The binder covers a small patch on a phosphate ABC transporter substrate-binding protein from Pseudomonadota, made up of a stretch of helix and the loop that follows it. Both the structures and the direction of each change in binding come from computation, and no measurement has confirmed them.

Target sequence: MPVRRLLLLCLISWLLVQPAAEVRAELVVVVNARCGVAAMTRNEVVNLFFGRTRQFFNGVEAQPVDMLDSHPDRARFYNALLGKDLSEINAYWSRQVFSGRMQPPTKLGSPEEVLKWVVSHPGGIGFVELSKADARVRVVYELAP

Starting minibinder: SFLNGYEFTADELEDLADFALESGDEVLMQTFIRVMQEYLKKYGDDERLQEIYRDFLRRYAEQ

Predicted starting complex, target first:
């Protein structure tokens, strides 16, 4: 086999073996499909998750859920939403607790637990990777990767 | 555990010391003292907690 044909076969094999670039999965905010909310603004999401507002715009009471600090989605969510790290988020909540103003949302350990919470609570709202969302919930806000 | 079941980390306690002092709120400063006394009762040999409390008490006395 001539050297030129062998080099061509090696180049084709090299192209076929290139590792796919890893694409970070998009995070989305999901709500109970029956809460009557189709979309949210960034500010509405921030205000609900930080306990500044207690209702969706349509008057339904929101029941937000967070992730454990150990789950990578938590750091990704607040960084994408606000450009803040978890130490900043935890400082906010520690001050609210210390001053007797508010308690933080319940923290869950997995996307499936988040989906179950959102489905089981009429005002349920949480965040998961888009690939994990299914017909049980409604996507109302998309976070940039 | 101490306030409504919330467990503060040492980093959070250090931030709360500054928060209480900067607030000028005597109730918050007294609340911080009670919190630190409970943590030092439970974790009495922790040098960082001792320093957080000692530094707070010094700064509080300067109020």
């Amino acid at each position: 086999m001539p050297v030129r044909r062998l080099l061509l076969l090696c180049l084709i094999s090299w192209l076929l073996v290139q590792p796919a670039a890893e694409v970070r999965a998009e995070l989305v905010v999901v709500v109970n499909a029956r809460c009557g909310v189709a979309a949210m603004t960034r500010n509405e999401v921030v205000n609900l998750f930080f306990g500044r507002t207690r209702q969706f715009f349509n008057g339904v009471e929101a029941q937000p859920v967070d992730m454990l600090d150990s789950h990578p989605d938590r750091a990704r969510f607040y960084n994408a939403l606000l450009g803040k790290d978890l130490s900043e988020i935890n400082a906010y909540w520690s001050r609210q607790v210390f001053s007797g103003r508010m308690q933080p949302p319940t923290k869950l350990g997995s996307p499936e637990e988040v989906l179950k919470w959102v489905v089981s609570h009429p005002g349920g709202i949480g965040f998961v990777e888009l690939s994990k969302a299914d017909a049980r919930v409604r996507v109302v806000y998309e976070l940039a990767p | 555990s101490f306030l409504n079941g919330y467990e503060f980390t040492a980093d959070e306690l250090e931030d709360l010391a500054d928060f209480a002092l900067e607030s000028g709120d005597e109730v918050l400063m007294q609340t911080f003292i009670r919190v630190m006394q409970e943590y030092l009762k439970k974790y009495g040999d922790d040098e960082r907690l001792q320093e957080i409390y000692r530094d707070f008490l010094r700064r509080y006395a300067e109020q």

The target's helix presents Ser94, Arg95, Val97, Phe98 and Ser99, and its loop carries Gln103 and Pro104. The binder's N-terminal loop lays Leu3, Tyr6 and Phe8 across this surface. Its first helix contributes Glu12, Asp15, Leu16, Phe19 and Ala20, and its second adds Leu28, Thr31 and Phe32. Each variant is compared with the parent, the best design so far, which is initially the starting sequence.

Glu12Met with Thr31Leu is computed to be strongly unfavorable. In the parent, Glu12 rests against target Ser94 and Thr31 against target Phe98. Both edits replace a polar side chain with a hydrophobic one, and the variant cannot be placed reliably on the target. Either edit could be responsible.

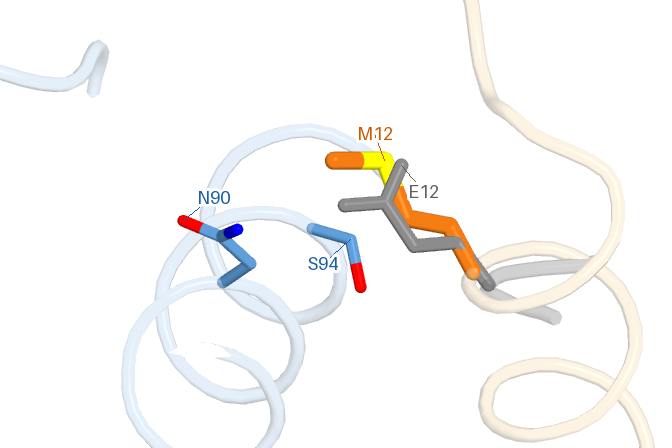
Glu12Met beside target Asn90 and Ser94, with the old side chain gray, the new one orange and target residues blue. Only one of the repeated predictions is pictured each time, with dashes for its possible hydrogen bonds; some don't hold up in repeat predictions, and the text doesn't count them.

The pair Tyr6Asp and Phe8His is computed to be unfavorable. The two original rings share target Ser94 and Val97, with Tyr6 also reaching Pro104 and Phe8 reaching Phe98. The variant's binding position is uncertain. Smaller, more polar side chains probably cover this largely nonpolar surface poorly.

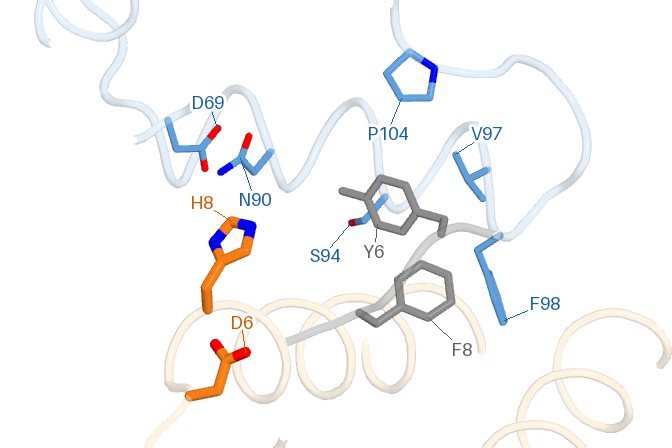
Tyr6Asp and Phe8His laid onto the parent's pose, with target Asp69, Asn90, Ser94, Val97, Phe98 and Pro104.

For Asp15Glu with Phe32Leu, the computed effect is very unfavorable. Asp15 forms a salt bridge with target Arg95 in the parent, and Phe32 lies against target Phe98. The edits look conservative, but one lengthens the acid and the other removes a ring. No dependable arrangement emerges to show which matters more.

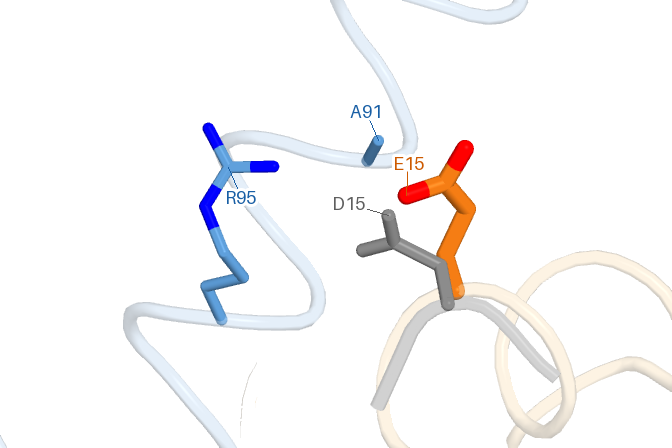
Asp15Glu with target Ala91 and Arg95.

Asn4Gly is computed to be about neutral. Asn4 only grazes target Gln103, and glycine makes no lasting contact. The binder's Tyr6 also loses its contact with target Ser94, apparently at little cost. The parent is kept.

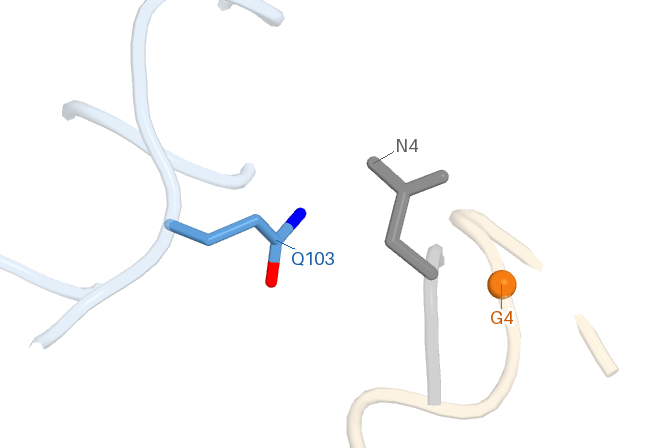
Asn4Gly next to target Gln103.

Combining Glu12Leu with Leu28Ala is computed to be unfavorable. Leu28 normally touches target Phe98 and Ser99, and alanine may be too short to fill that space. The other edit removes the charge beside target Ser94. The modelled complex is too uncertain to separate these effects.

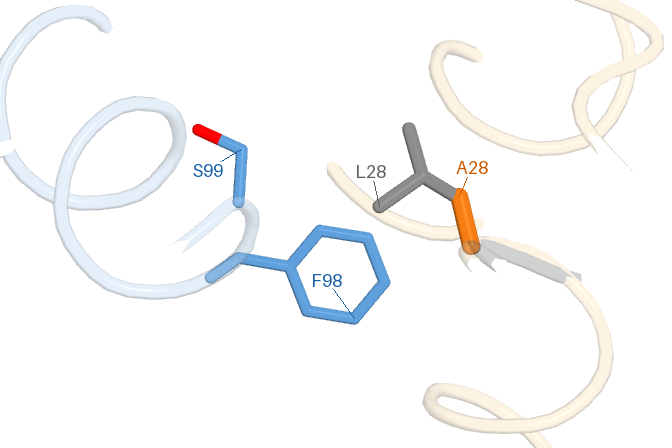
Leu28Ala laid onto the parent's pose, near target Phe98 and Ser99.

On its own, Phe8His is computed to be unfavorable. Phe8 spans target Ser94, Val97 and Phe98, whereas the histidine variant finds no well-defined position. Histidine keeps a flat ring but is smaller and more polar, which suggests that this site needs a hydrophobic surface as well as a ring shape.

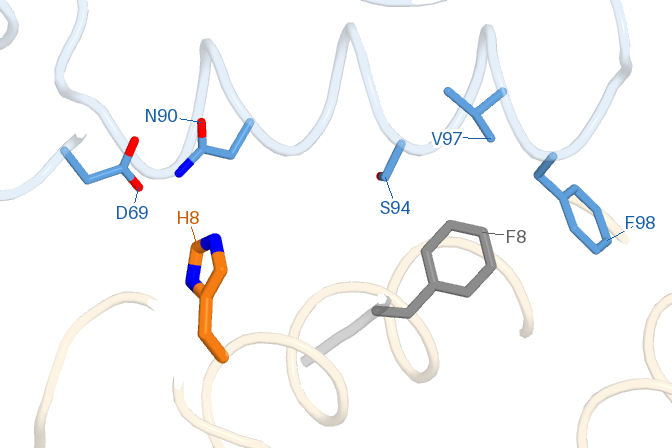
Phe8His laid onto the parent's pose, among target Asp69, Asn90, Ser94, Val97 and Phe98.

The computed result for Tyr6Asn is sharply unfavorable. Tyrosine reaches from target Ser94 and Val97 to Pro104, and with asparagine the binder no longer docks convincingly. Aromatic rings often stack well against proline, and a short amide probably cannot replace that broad contact.

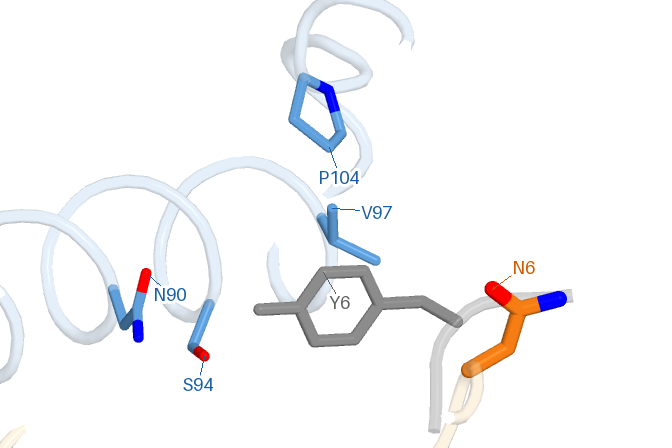
Tyr6Asn with target Asn90, Ser94, Val97 and Pro104.

Phe8Tyr together with Leu16Arg is computed to be unfavorable. In the parent, Phe8 and Leu16 both touch target Phe98, and Leu16 also lies along target Arg95. The variant's placement is unresolved. The added hydroxyl may be hard to bury, or the new arginine may be repelled by Arg95.

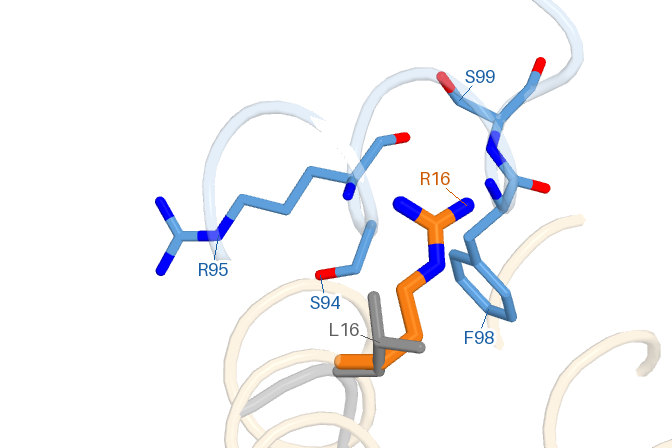
Leu16Arg laid onto the parent's pose, with target Ser94, Arg95, Phe98 and Ser99.

With Leu3Phe and Leu16Ile, computed binding is essentially unchanged. Phe3 keeps leucine's contact with target Phe98 and adds Val97. Ile16 holds on to Phe98 but trades Arg95 for Ser94. Elsewhere, binder Tyr6 loses target Ser94 and binder Ala20 loses target Phe98. Gains and losses may cancel, and the parent stays.

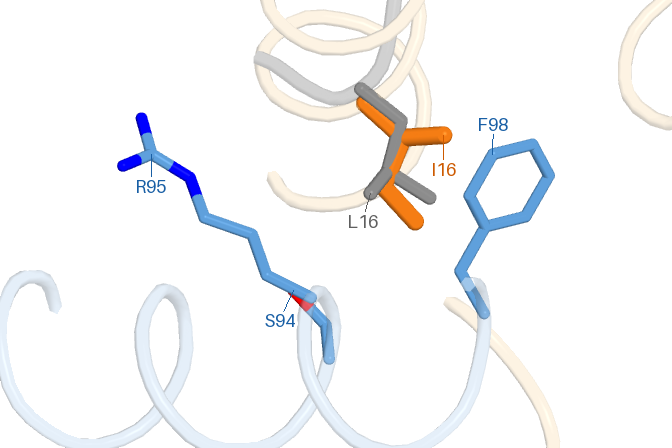
Leu16Ile with target Ser94, Arg95 and Phe98.

Leu3Phe alone is computed to be favorable. The ring covers both target Val97 and Phe98, where leucine reaches only Phe98, so it plausibly buries more of the hydrophobic patch. This also implies that Leu16Ile offsets the benefit in the previous variant. Leu3Phe is carried forward in the new parent.

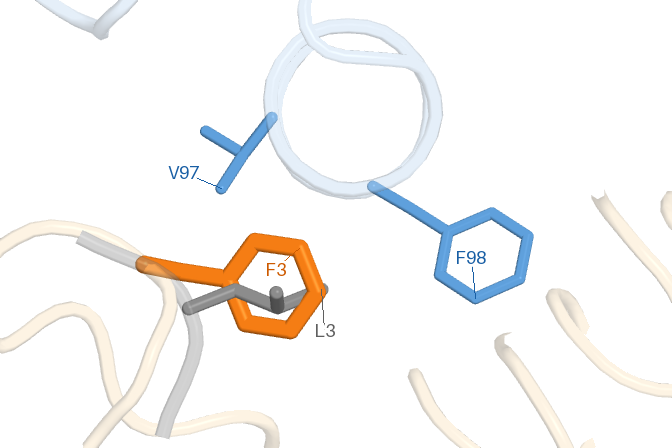
Leu3Phe against target Val97 and Phe98.

Made in this parent, Glu12Leu is computed to be strongly unfavorable. Glutamate's only steady target contact is with Ser94, yet the leucine variant has no trustworthy docking position. That contact does little to explain so large a loss. All the variants with a hydrophobic residue here fare worse, so a polar or acidic side chain may suit the site.

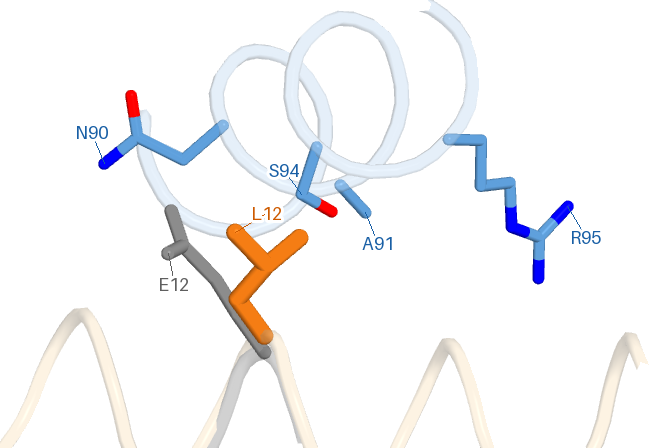
Glu12Leu laid onto the parent's pose, near target Asn90, Ala91, Ser94 and Arg95.

Asn4Gly paired with Tyr60Lys is computed to be favorable. Gly4 gives up the faint touch on target Gln103, and position 60, in the binder's third helix, has no steady target contact before or after. Binder Leu28 also loses target Ser99, so the contacts do not explain the gain. Asn4Gly alone is neutral in the starting design, but the parent now has Phe3 next to it, and neither edit can take sole credit. Both pass into the new parent.

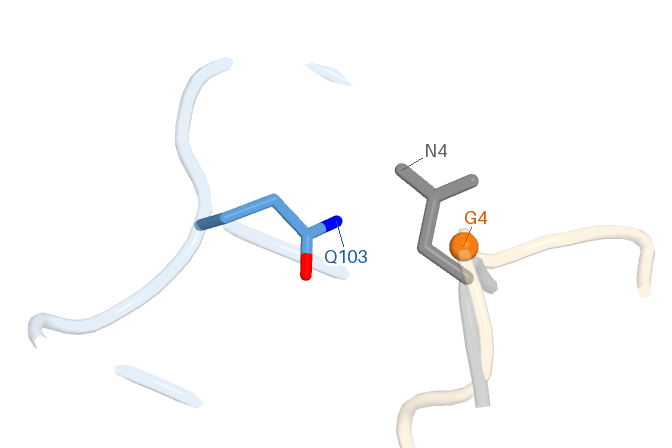
Asn4Gly, from the variant that also carries Tyr60Lys, beside target Gln103.

Tyr6Phe with Leu16Tyr has a computed effect that is heavily unfavorable. In this parent, Tyr6 touches target Val97 and Pro104, while Leu16 sits against target Arg95 and Phe98. The variant cannot be positioned with confidence. Tyr16 may crowd the interface, or the hydroxyl of Tyr6 may matter.

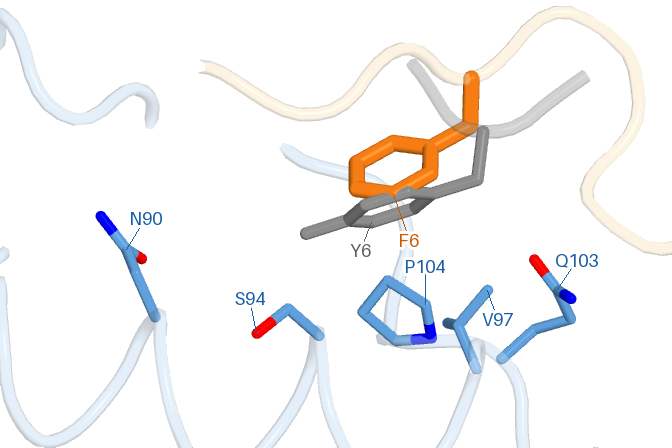
Tyr6Phe laid onto the parent's pose, with target Asn90, Ser94, Val97, Gln103 and Pro104.

Phe19Met is computed to be unfavorable by a wide margin. Methionine touches the same target residues as phenylalanine, Arg95 and Phe98, so the contact pattern does not account for the loss. One possibility is that a rigid, flat ring fits against the arginine and the target's ring better than a flexible chain does.

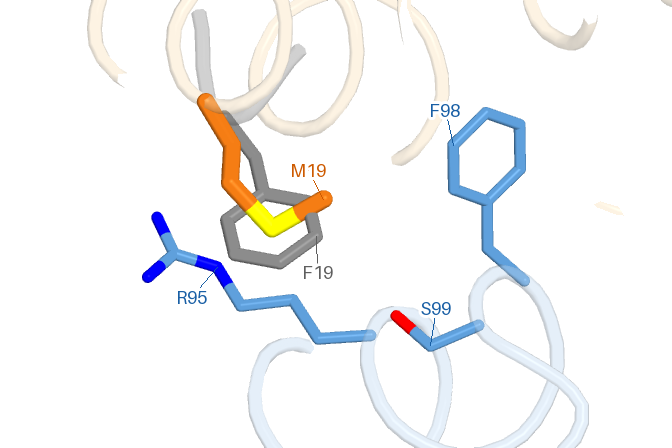
Phe19Met with target Arg95, Phe98 and Ser99.

For Val35Ile, in the second helix, the computed change is unfavorable. Valine only brushes target Phe98, while isoleucine packs against it, and binder Ala20 gains a contact with it too. The added contacts do not explain the decline, though the extra methyl group may strain an already filled pocket.

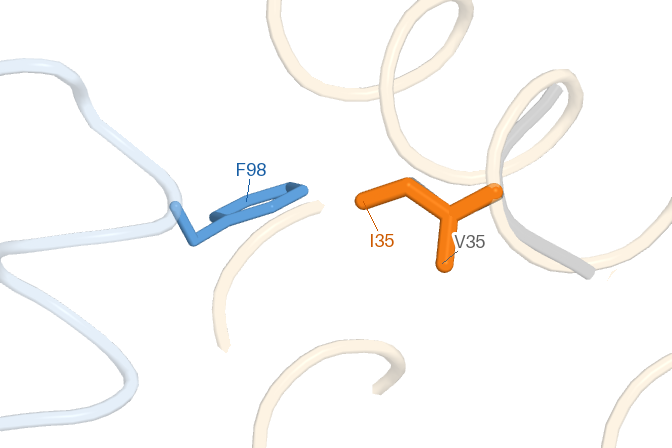
Val35Ile near target Phe98.

Ala20Trp is computed to be very unfavorable. Alanine sits just within reach of target Phe98 in the parent. Tryptophan makes fuller contact, but the binder shifts on the target and its Phe19 loses Phe98. The large ring seems to gain its place by displacing a more valuable one.

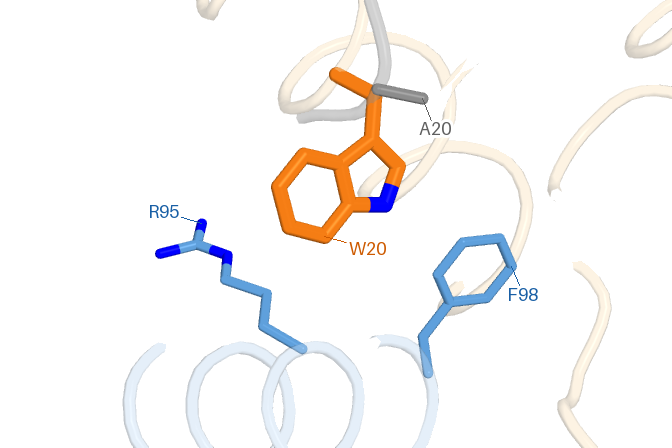
Ala20Trp with target Arg95 and Phe98.

The single edit Thr31Arg is computed to be favorable. Like threonine, arginine packs against target Phe98, and it also donates a hydrogen bond to that residue's backbone. Carbonyl groups near the C-terminal end of a helix often lack partners, which probably makes this a good place for a long, positively charged donor. This variant becomes the parent.

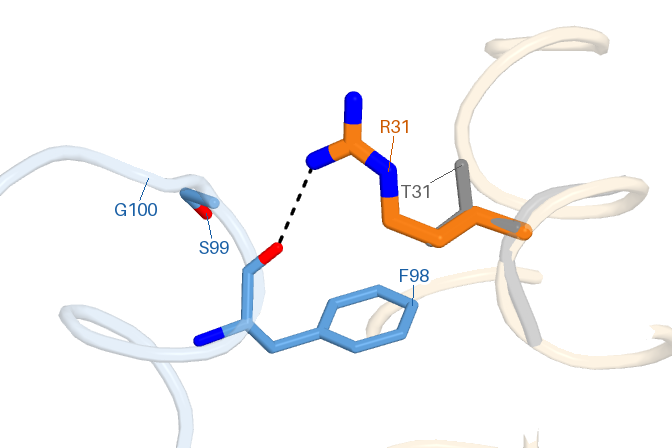
Thr31Arg with target Phe98, Ser99 and Gly100.

Phe32Ile is computed to be unfavorable. Both side chains touch target Phe98, but the smaller, branched isoleucine presumably fits against the ring less well. The earlier loss with leucine here, in a paired edit, is consistent with a preference for an aromatic residue. The parent is retained.

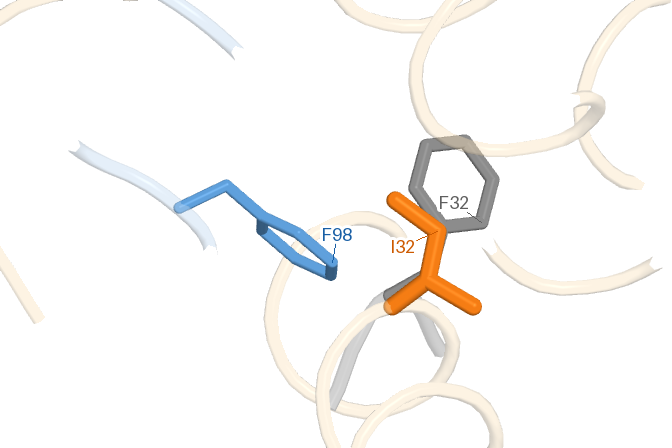
Phe32Ile against target Phe98.

The best design overall carries Leu3Phe, Asn4Gly, Thr31Arg and Tyr60Lys. Its predicted binding is far more favorable than that of the starting design, and its interface is modelled with confidence. In that model, the backbone of binder Phe3 also forms a hydrogen bond with target Gln103.

Final sequence: SFFGGYEFTADELEDLADFALESGDEVLMQRFIRVMQEYLKKYGDDERLQEIYRDFLRRKAEQ

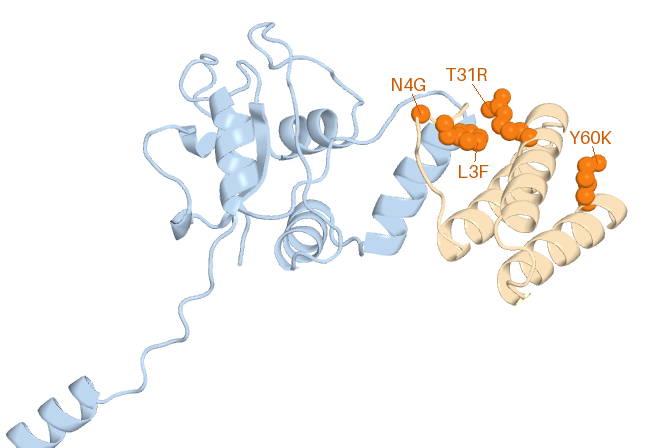
The whole final complex, with the target pale blue, the binder pale orange and the side chains that differ from the start as orange spheres.

The predictions favor a binder that encloses target Phe98 and covers neighboring Val97 with well-fitted hydrophobic side chains. They prefer phenylalanine at binder positions 3, 8, 19 and 32, and tyrosine at position 6, where it reaches target Pro104. Leucines at 16 and 28 complete the enclosure, although the evidence for them comes from paired edits. Around this center, the predictions support Glu12 beside target Ser94 and Arg31 bonding to the backbone of target Phe98. Asp15 keeps its salt bridge with target Arg95, but is never tested alone.

The changes predicted to hurt are smaller polar residues at 6 and 8, leucine at 12, loss of the rings at 19 and 32, and added bulk at 20 and 35. Extra contact with Phe98 appears to help only where there is room for it without disturbing the side chains already in place.